# Designing a minibinder against a Pseudomonas phage tail assembly chaperone-like protein

The target is a phage tail assembly chaperone-like domain-containing protein from Pseudomonas.

Target sequence: MVIHFYAQTLGFDRVESPCPDLPEGAVEITQAQYAELFAGQASGKVISASASGQPVLTDPVVSPATLASHERAWRNHVLQNTQWLVLRDAEELEVGEGTTLQTEEFKALLGYRQALRDWPNHPDFPNARSRPVEPDWLEGLPGASA

Starting binder sequence: SAVLELLRSRKNVFRKIVKERKDAEEVKRAALVVLAALRDNNYDGSMNEAIAKIRKVISVIEKGGGNPDYEKIYETANEAIDELEELIEELAQ

Predicted complex (target, then binder):
């Protein structure tokens, strides 16, 4: 029992008899390879063909519009979850007994929040690798410094 | 409105710090709080002039470093307060 893969259709076929000639475009794979491919597909991978016609697992393609929507949602979430730091600082200043954030920390927070507002206009948007870099003391959001 | 009351509150704290002639760091800190409120509510660009004025206060303080130019700081801060009062009056209409 052997399994043939066809790069043209991304299809599989089970063949019972040992055939001396592979059908046109067929590549022979093992039962273990077949199981691995379908386990990967079940976990969200896509079965594709390599340049040599071998079956491979690849990541799904995500549309630019979906990436942009995700990056706007992420940006809005961070702005919402850091606003309490701004409000706390303003209240502490009004009380006049000192602030939790140092001046340079608060300035960095405001700079970060402005970079977030400008994120959709960044040349590399929506590439998540180019997201505005948070201040070190914030350590991920929400609530890392609270 | 909630935005109007917020701006009045932040301006009043800033004005008090300037009127009491607090040091450069305290003026800068109060200016940053005003700036945050302006940026959070600048949906239509109506706060651009106030933002520019408050940023000038911060710039004057930072340019002075360890030797603040207090006369220029307070002069620039009062110009920012005037702009904030004009903005608040416009929003109240």
């Amino acid at each position: 029992m052997v399994i043939h893969f066809y790069a043209q259709t991304l299809g599989f076929d089970r063949v019972e008899s040992p055939c001396p000639d592979l059908p046109e475009g067929a590549v022979e794979i093992t039962q273990a390879q077949y199981a691995e491919l379908f386990a990967g597909q079940a976990s969200g991978k896509v079965i594709s063909a390599s340049a040599s016609g071998q079956p491979v697992l690849t990541d799904p393609v995500v549309s630019p519009a979906t990436l942009a929507s995700h990056e706007r949602a992420w940006r809005n979430h961070v702005l919402q979850n850091t606003q309490w730091l701004v409000l706390r600082d303003a209240e502490e200043l009004e009380v006049g007994e000192g602030t939790t954030l140092q001046t340079e920390e608060f300035k960095a927070l405001l700079g970060y929040r402005q970079a977030l507002r400008d994120w959709p206009n960044h040349p590399d948007f929506p590439n998540a690798r180019s997201r505005p870099v948070e201040p070190d003391w914030l350590e991920g959001l929400p609530g890392a410094s609270a | 409105s909630a935005v109007l009351e917020l701006l009045r509150s932040r301006k009043n704290v800033f004005r008090k710090i300037v009127k009491e002639r607090k040091d450069a760091e305290e003026v800068k800190r109060a200016a940053l709080v005003v700036l945050a409120a302006l940026r959070d509510n600048n949906y239509d660009g109506s706060m651009n002039e106030a933002i520019a004025k408050i940023r000038k206060v911060i710039s004057v303080i930072e340019k002075g470093g360890g030797n603040p130019d207090y006369e220029k700081i307070y002069e620039t801060a009062n110009e920012a307060i005037d702009e904030l009062e004009e903005l608040i009056e416009e929003l109240a209409q």

Every structure and binding outcome here is a computed prediction, not a measurement.

## The charged patch around target Lys107

Round 1 makes E62Q in binder helix 3, where Glu62 forms a salt bridge with target Lys107. Introducing this mutation sharply decreases predicted affinity. The binder can no longer be placed reliably on the target. Glutamine is about the size of glutamate, so the missing charge is the likely cause. The starting design remains the parent sequence, which changes only when a variant improves on it.

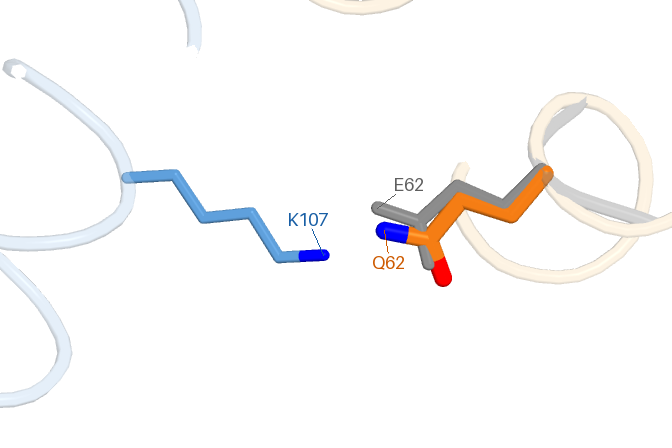
E62Q overlaid on the parent pose beside target Lys107, with the old side chain gray, the new one orange and target residues blue. In every panel, a dashed line is a polar contact in that particular model; the text counts only contacts that most of the models share.

Round 2 replaces the same partner of target Lys107 with arginine. After E62R, the binder is expected to hold the target far more loosely than the parent sequence does. Again no dependable complex emerges, plausibly because an attraction has become a repulsion.

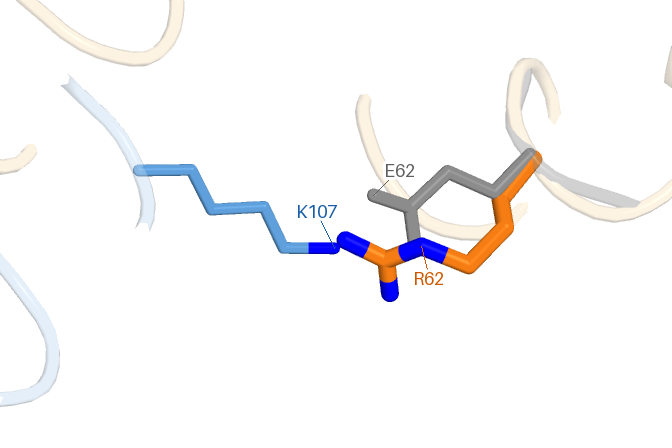
E62R overlaid on the parent pose beside target Lys107.

Round 3 makes K28R in binder helix 2. Lys28 rests against target Thr103, pairs with Glu104 and lies near the like charge of Lys107. K28R is a large predicted loss for binding. Arginine keeps both charged neighbors but loses the Thr103 contact, suggesting that its broader tip fits this spot poorly.

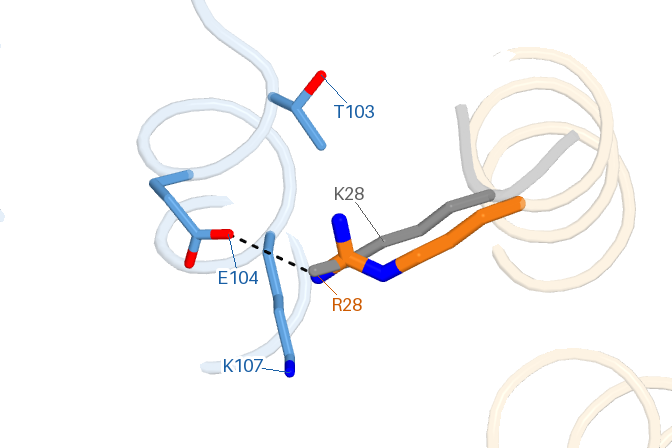
K28R with target Thr103, Glu104 and Lys107.

Round 4 combines R10E and E62I. Binder Arg10, in helix 1, lies against target Ala90, while Glu62 pairs with target Lys107. If both mutations are made, binding is likely to be much poorer. The binder's position becomes uncertain. Losing the charge at position 62 could be explanation enough, so the effect of R10E is unknown.

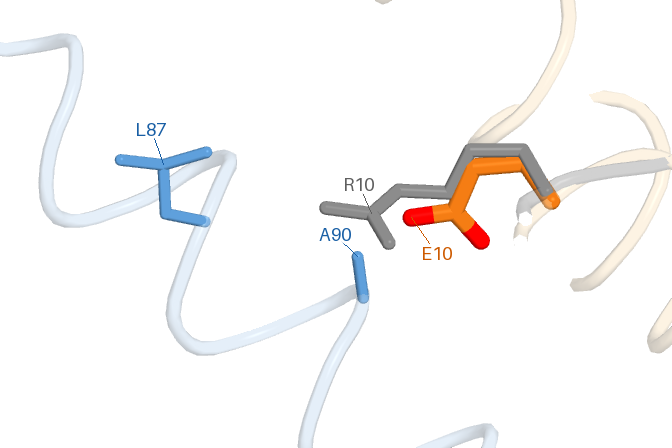
R10E overlaid on the parent pose near target Leu87 and Ala90.

## The surface from target Leu93 to Arg117

Round 5 pairs R10V with R39M. Binder Arg10 touches target Ala90, and Arg39 in binder helix 2 only grazes target Leu110, Gln114 and Arg117. Engineered into the parent sequence, these mutations roughly preserve modelled binding and are not carried forward.

Val10 scarcely reaches Ala90, while Met39 settles against Gln114 and Arg117. Binder Leu6, Val33 and Ala36 gain contacts with target Leu87, Asp89 and Val86 respectively, but binder Lys28 loses its salt bridge to target Glu104. The gains and losses may cancel.

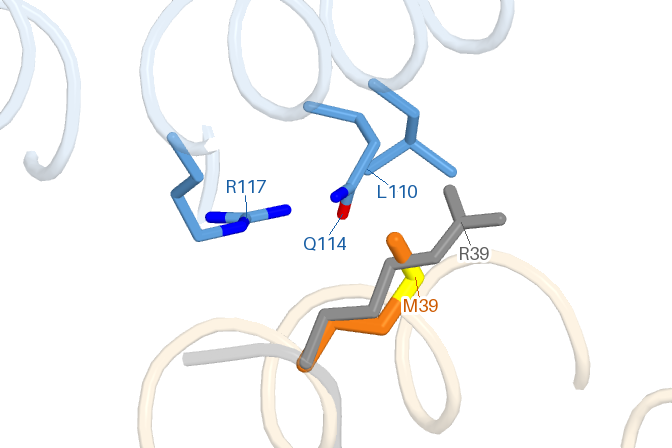
R39M with target Leu110, Gln114 and Arg117.

Round 6 makes A30L and D40Y in binder helix 2. Ala30 brushes target Leu93, and Asp40 forms salt bridges with target Arg113 and Arg117. The pair seems strongly unfavorable to predicted binding. No clear binding mode remains. Tyrosine removes a charge that suits the arginines, and leucine may crowd Leu93, but the two effects cannot be separated here.

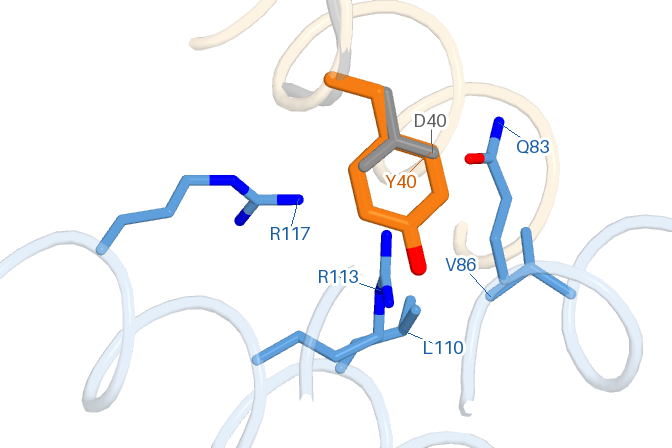
D40Y overlaid on the parent pose among target Gln83, Val86, Leu110, Arg113 and Arg117.

Round 7 changes only the small binder residue beside target Leu93, with A30E. Introducing it greatly lowers computed affinity. The complex is no longer predicted reliably. A longer, charged side chain is probably hard to accommodate next to a hydrophobic leucine.

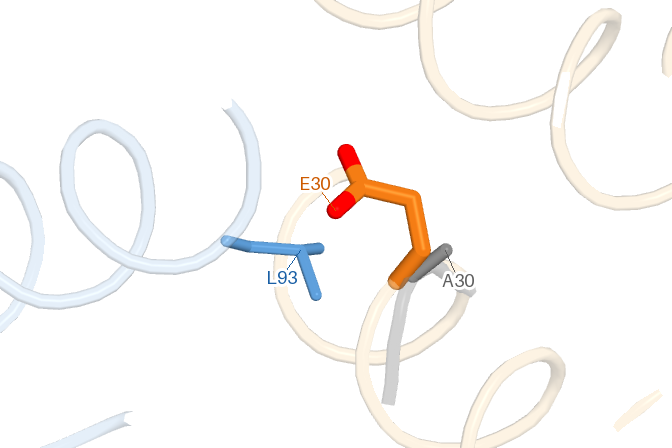
A30E overlaid on the parent pose beside target Leu93.

Round 8 combines V13R and R29L. Val13, in binder helix 1, sits against target Leu93 and Glu94. Arg29, in binder helix 2, forms a salt bridge with target Asp89, hydrogen bonds to Thr99 and the backbone of Leu101 and Gln102, and lies against Thr99, Thr103 and Phe106.

After both mutations, the binder is predicted to hold on much more loosely. It finds no convincing position. Leucine cannot make the polar contacts of Arg29, and Arg13 brings bulk and charge beside Leu93, so either could be responsible.

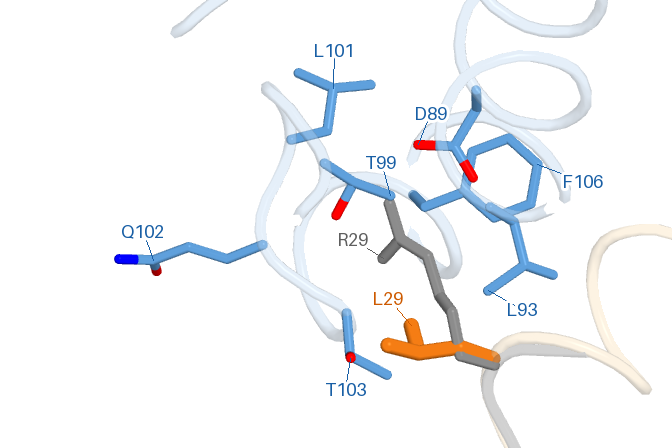
R29L overlaid on the parent pose among target residues including Asp89, Thr99, Thr103 and Phe106.

Round 9 tests D40Q alone, at the binder aspartate that pairs with target Arg113 and Arg117. With this mutation, binding is expected to be far poorer. The modelled arrangement is too uncertain to interpret. Glutamine can still form hydrogen bonds, so the arginines probably call for a negative charge, although its extra length may also matter.

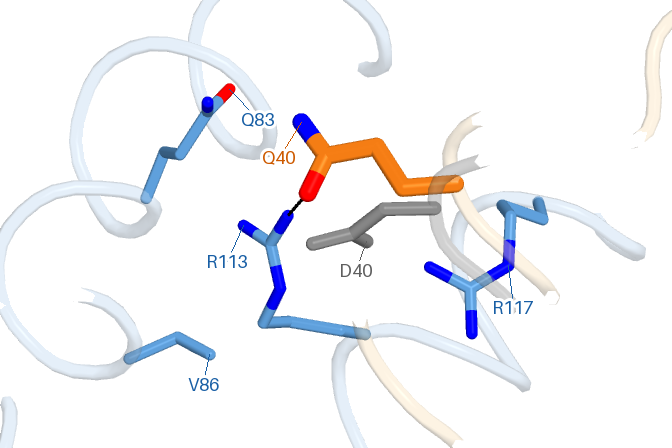
D40Q with target Gln83, Val86, Arg113 and Arg117.

Round 10 makes K28H and D40S, altering the binder's contacts with target Thr103 and Glu104 and with the same arginine pair. Placed in the parent sequence, they loosen predicted binding severely. No trustworthy complex results. Another uncharged residue at position 40 fits the earlier pattern, though His28 may contribute.

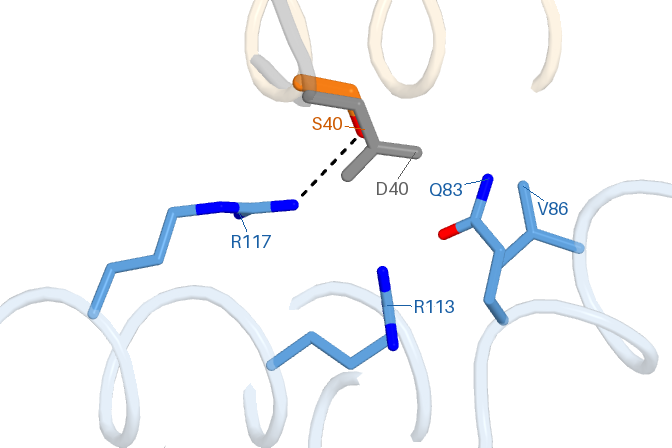
D40S with target Gln83, Val86, Arg113 and Arg117.

## The start of binder helix 2 and the preceding loop

Round 11 makes K22L in a binder loop and E26T in helix 2. Neither original residue has a lasting contact with the target. Together, the mutations appear favorable to predicted binding, and both enter the parent sequence. Leu22 and Thr26 make no steady contact either, so the contacts do not explain the gain, and neither mutation can be credited alone.

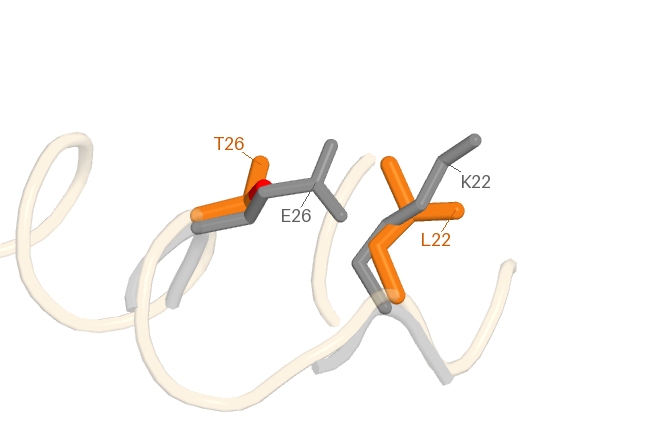
K22L and E26T, with no target residue close enough to be drawn.

Round 12 makes R29H. In the new parent sequence, binder Arg29 pairs with target Asp89, hydrogen bonds to Thr99, Thr103 and the Leu101 backbone, and nestles among Leu93, Thr99, Thr103 and Phe106. R29H is a predicted gain for binding and is carried forward.

His29 keeps those packing partners and hydrogen bonds to Asp89 and Thr103, while binder Asp40 gains a hydrogen bond to target Gln83. The compact ring probably fills the pocket while satisfying its polar groups, making the salt bridge dispensable.

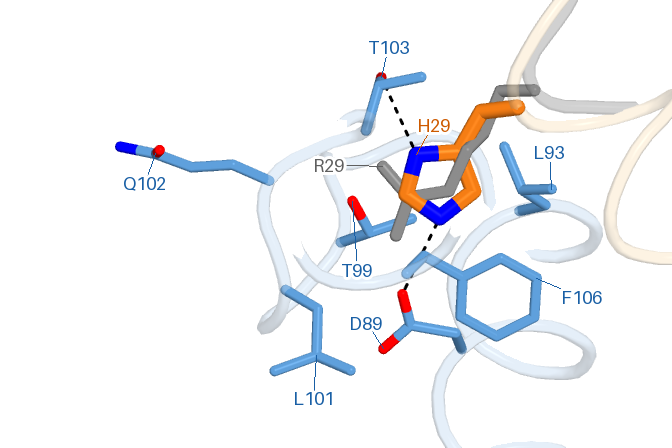
R29H among target residues including Asp89, Leu93, Thr99, Thr103 and Phe106.

Round 13 reverses a charge with K28E. Binder Lys28 still touches target Thr103, pairs with Glu104 and sits near Lys107. If K28E is made, computed binding is comparable, and the parent sequence keeps lysine.

Glu28 retains the Thr103 contact and loses both the salt bridge and the nearby like charge, changes that may offset each other. Since Arg28 keeps the bridge but loses Thr103 in round 3, packing may matter more than charge here, although the parent sequences differ.

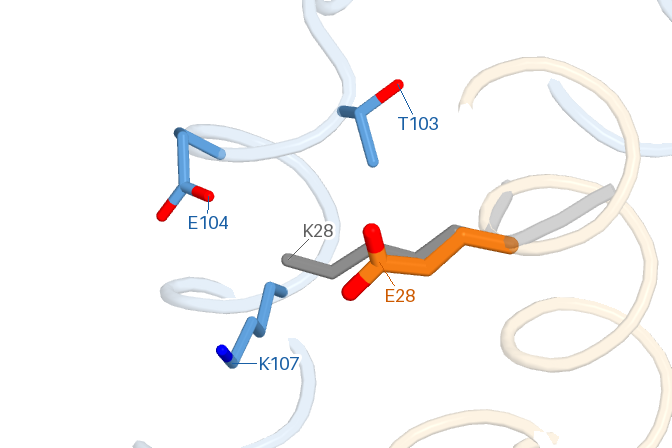
K28E with target Thr103, Glu104 and Lys107.

## Along the faces of binder helices 1 and 2

Round 14 makes S9G in binder helix 1, where Ser9 only skims target Glu94. The mutation leaves modelled binding about the same and is not retained. Gly9 has no persistent target contact, suggesting that the serine contributes little.

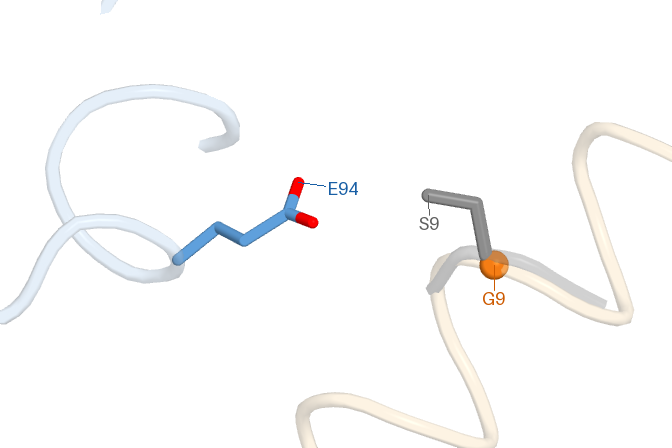
S9G beside target Glu94.

Round 15 makes H29N. Binder His29 hydrogen bonds to target Asp89 and Thr103 within the pocket lined by Leu93, Thr99 and Phe106. The mutation seems highly unfavorable to predicted binding. The binder loses its well-defined placement. Asparagine is polar but smaller than histidine or arginine, and may be unable to fill the pocket while reaching its hydrogen-bond partners.

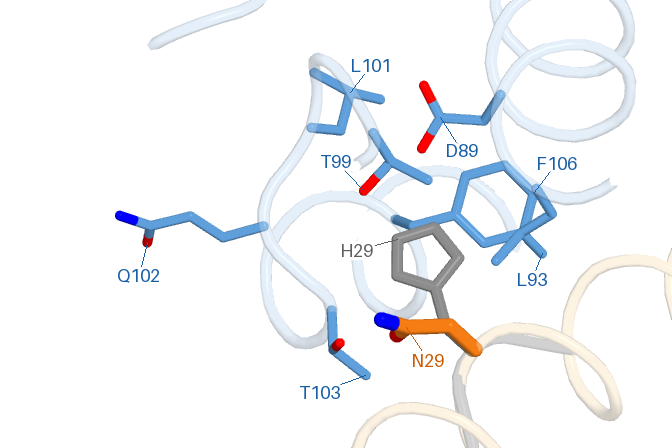
H29N overlaid on the parent pose among target residues including Asp89, Leu93, Thr103 and Phe106.

Round 16 makes V33F in binder helix 2, where Val33 fits against target Ala90, Leu93 and Phe106. Introducing phenylalanine decreases predicted affinity steeply. No reliable docking is found. Both side chains are hydrophobic, so the likely problem is a ring too large for the space.

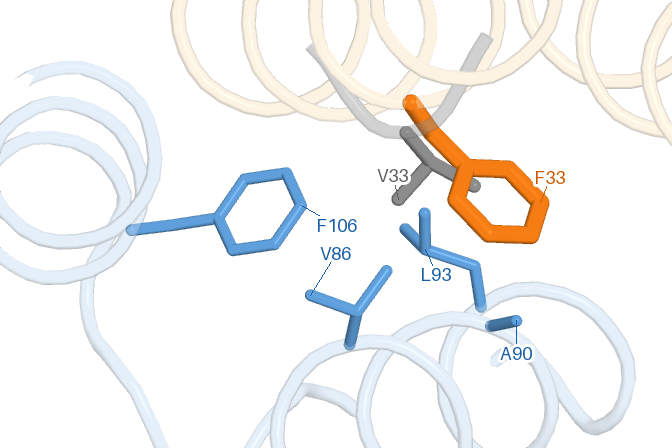
V33F with target Val86, Ala90, Leu93 and Phe106.

Round 17 combines S9N and R39E. Binder Ser9 lightly touches target Glu94, and binder Arg39 lies near the like charge of target Arg117. After these mutations, the binder is expected to hold on about as tightly as the parent sequence, which stays unchanged.

Asn9 hydrogen bonds to Glu94, Glu39 forms a salt bridge with Arg117, and binder Leu35 meets target Leu110. The added contacts bring no clear benefit, perhaps because polar groups at the rim exchange equally good interactions with water.

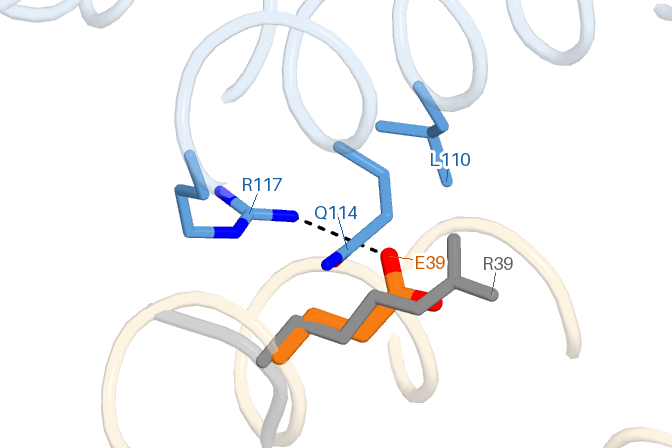
R39E with target Leu110, Gln114 and Arg117.

## The interface as a whole

The best design comes from round 12 and carries K22L, E26T and R29H. It is predicted to bind far better than the starting design, and its interface is modelled with confidence.

Final binder sequence: SAVLELLRSRKNVFRKIVKERLDAETVKHAALVVLAALRDNNYDGSMNEAIAKIRKVISVIEKGGGNPDYEKIYETANEAIDELEELIEELAQ

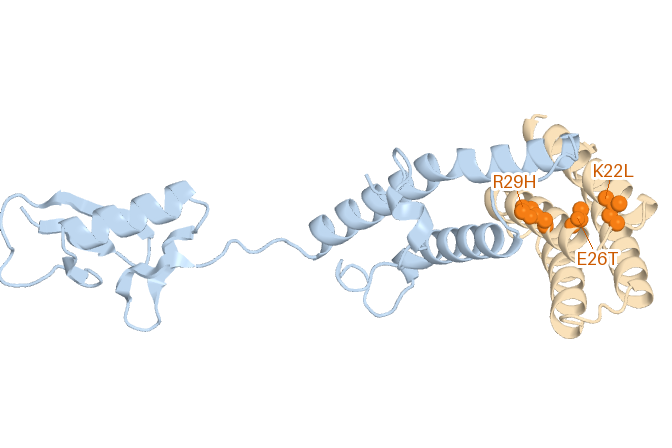
The final complex, with the target pale blue, the binder pale orange and the side chains changed by K22L, E26T and R29H as orange spheres.

The predictions favor acidic binder residues at positions 40 and 62: aspartate facing target Arg113 and Arg117, and glutamate facing target Lys107. At binder position 29 they favor a side chain that both fills the pocket and hydrogen bonds, with histidine the best of those tried. Binder Val13, Leu32, Val33 and Ala36 supply hydrophobic contact with the target surface formed by Ala90, Leu93, Phe106 and Leu110. Binder Leu22 and Thr26 are favored as a pair, for reasons the contacts do not reveal.

Binder position 28 accepts lysine or glutamate, both touching target Thr103, and positions 9 and 39 tolerate the changes tried. The predictions argue against removing the negative charge at binder position 40 or 62, and against arginine at 28, asparagine at 29, glutamate at 30 or a bulky ring at 33.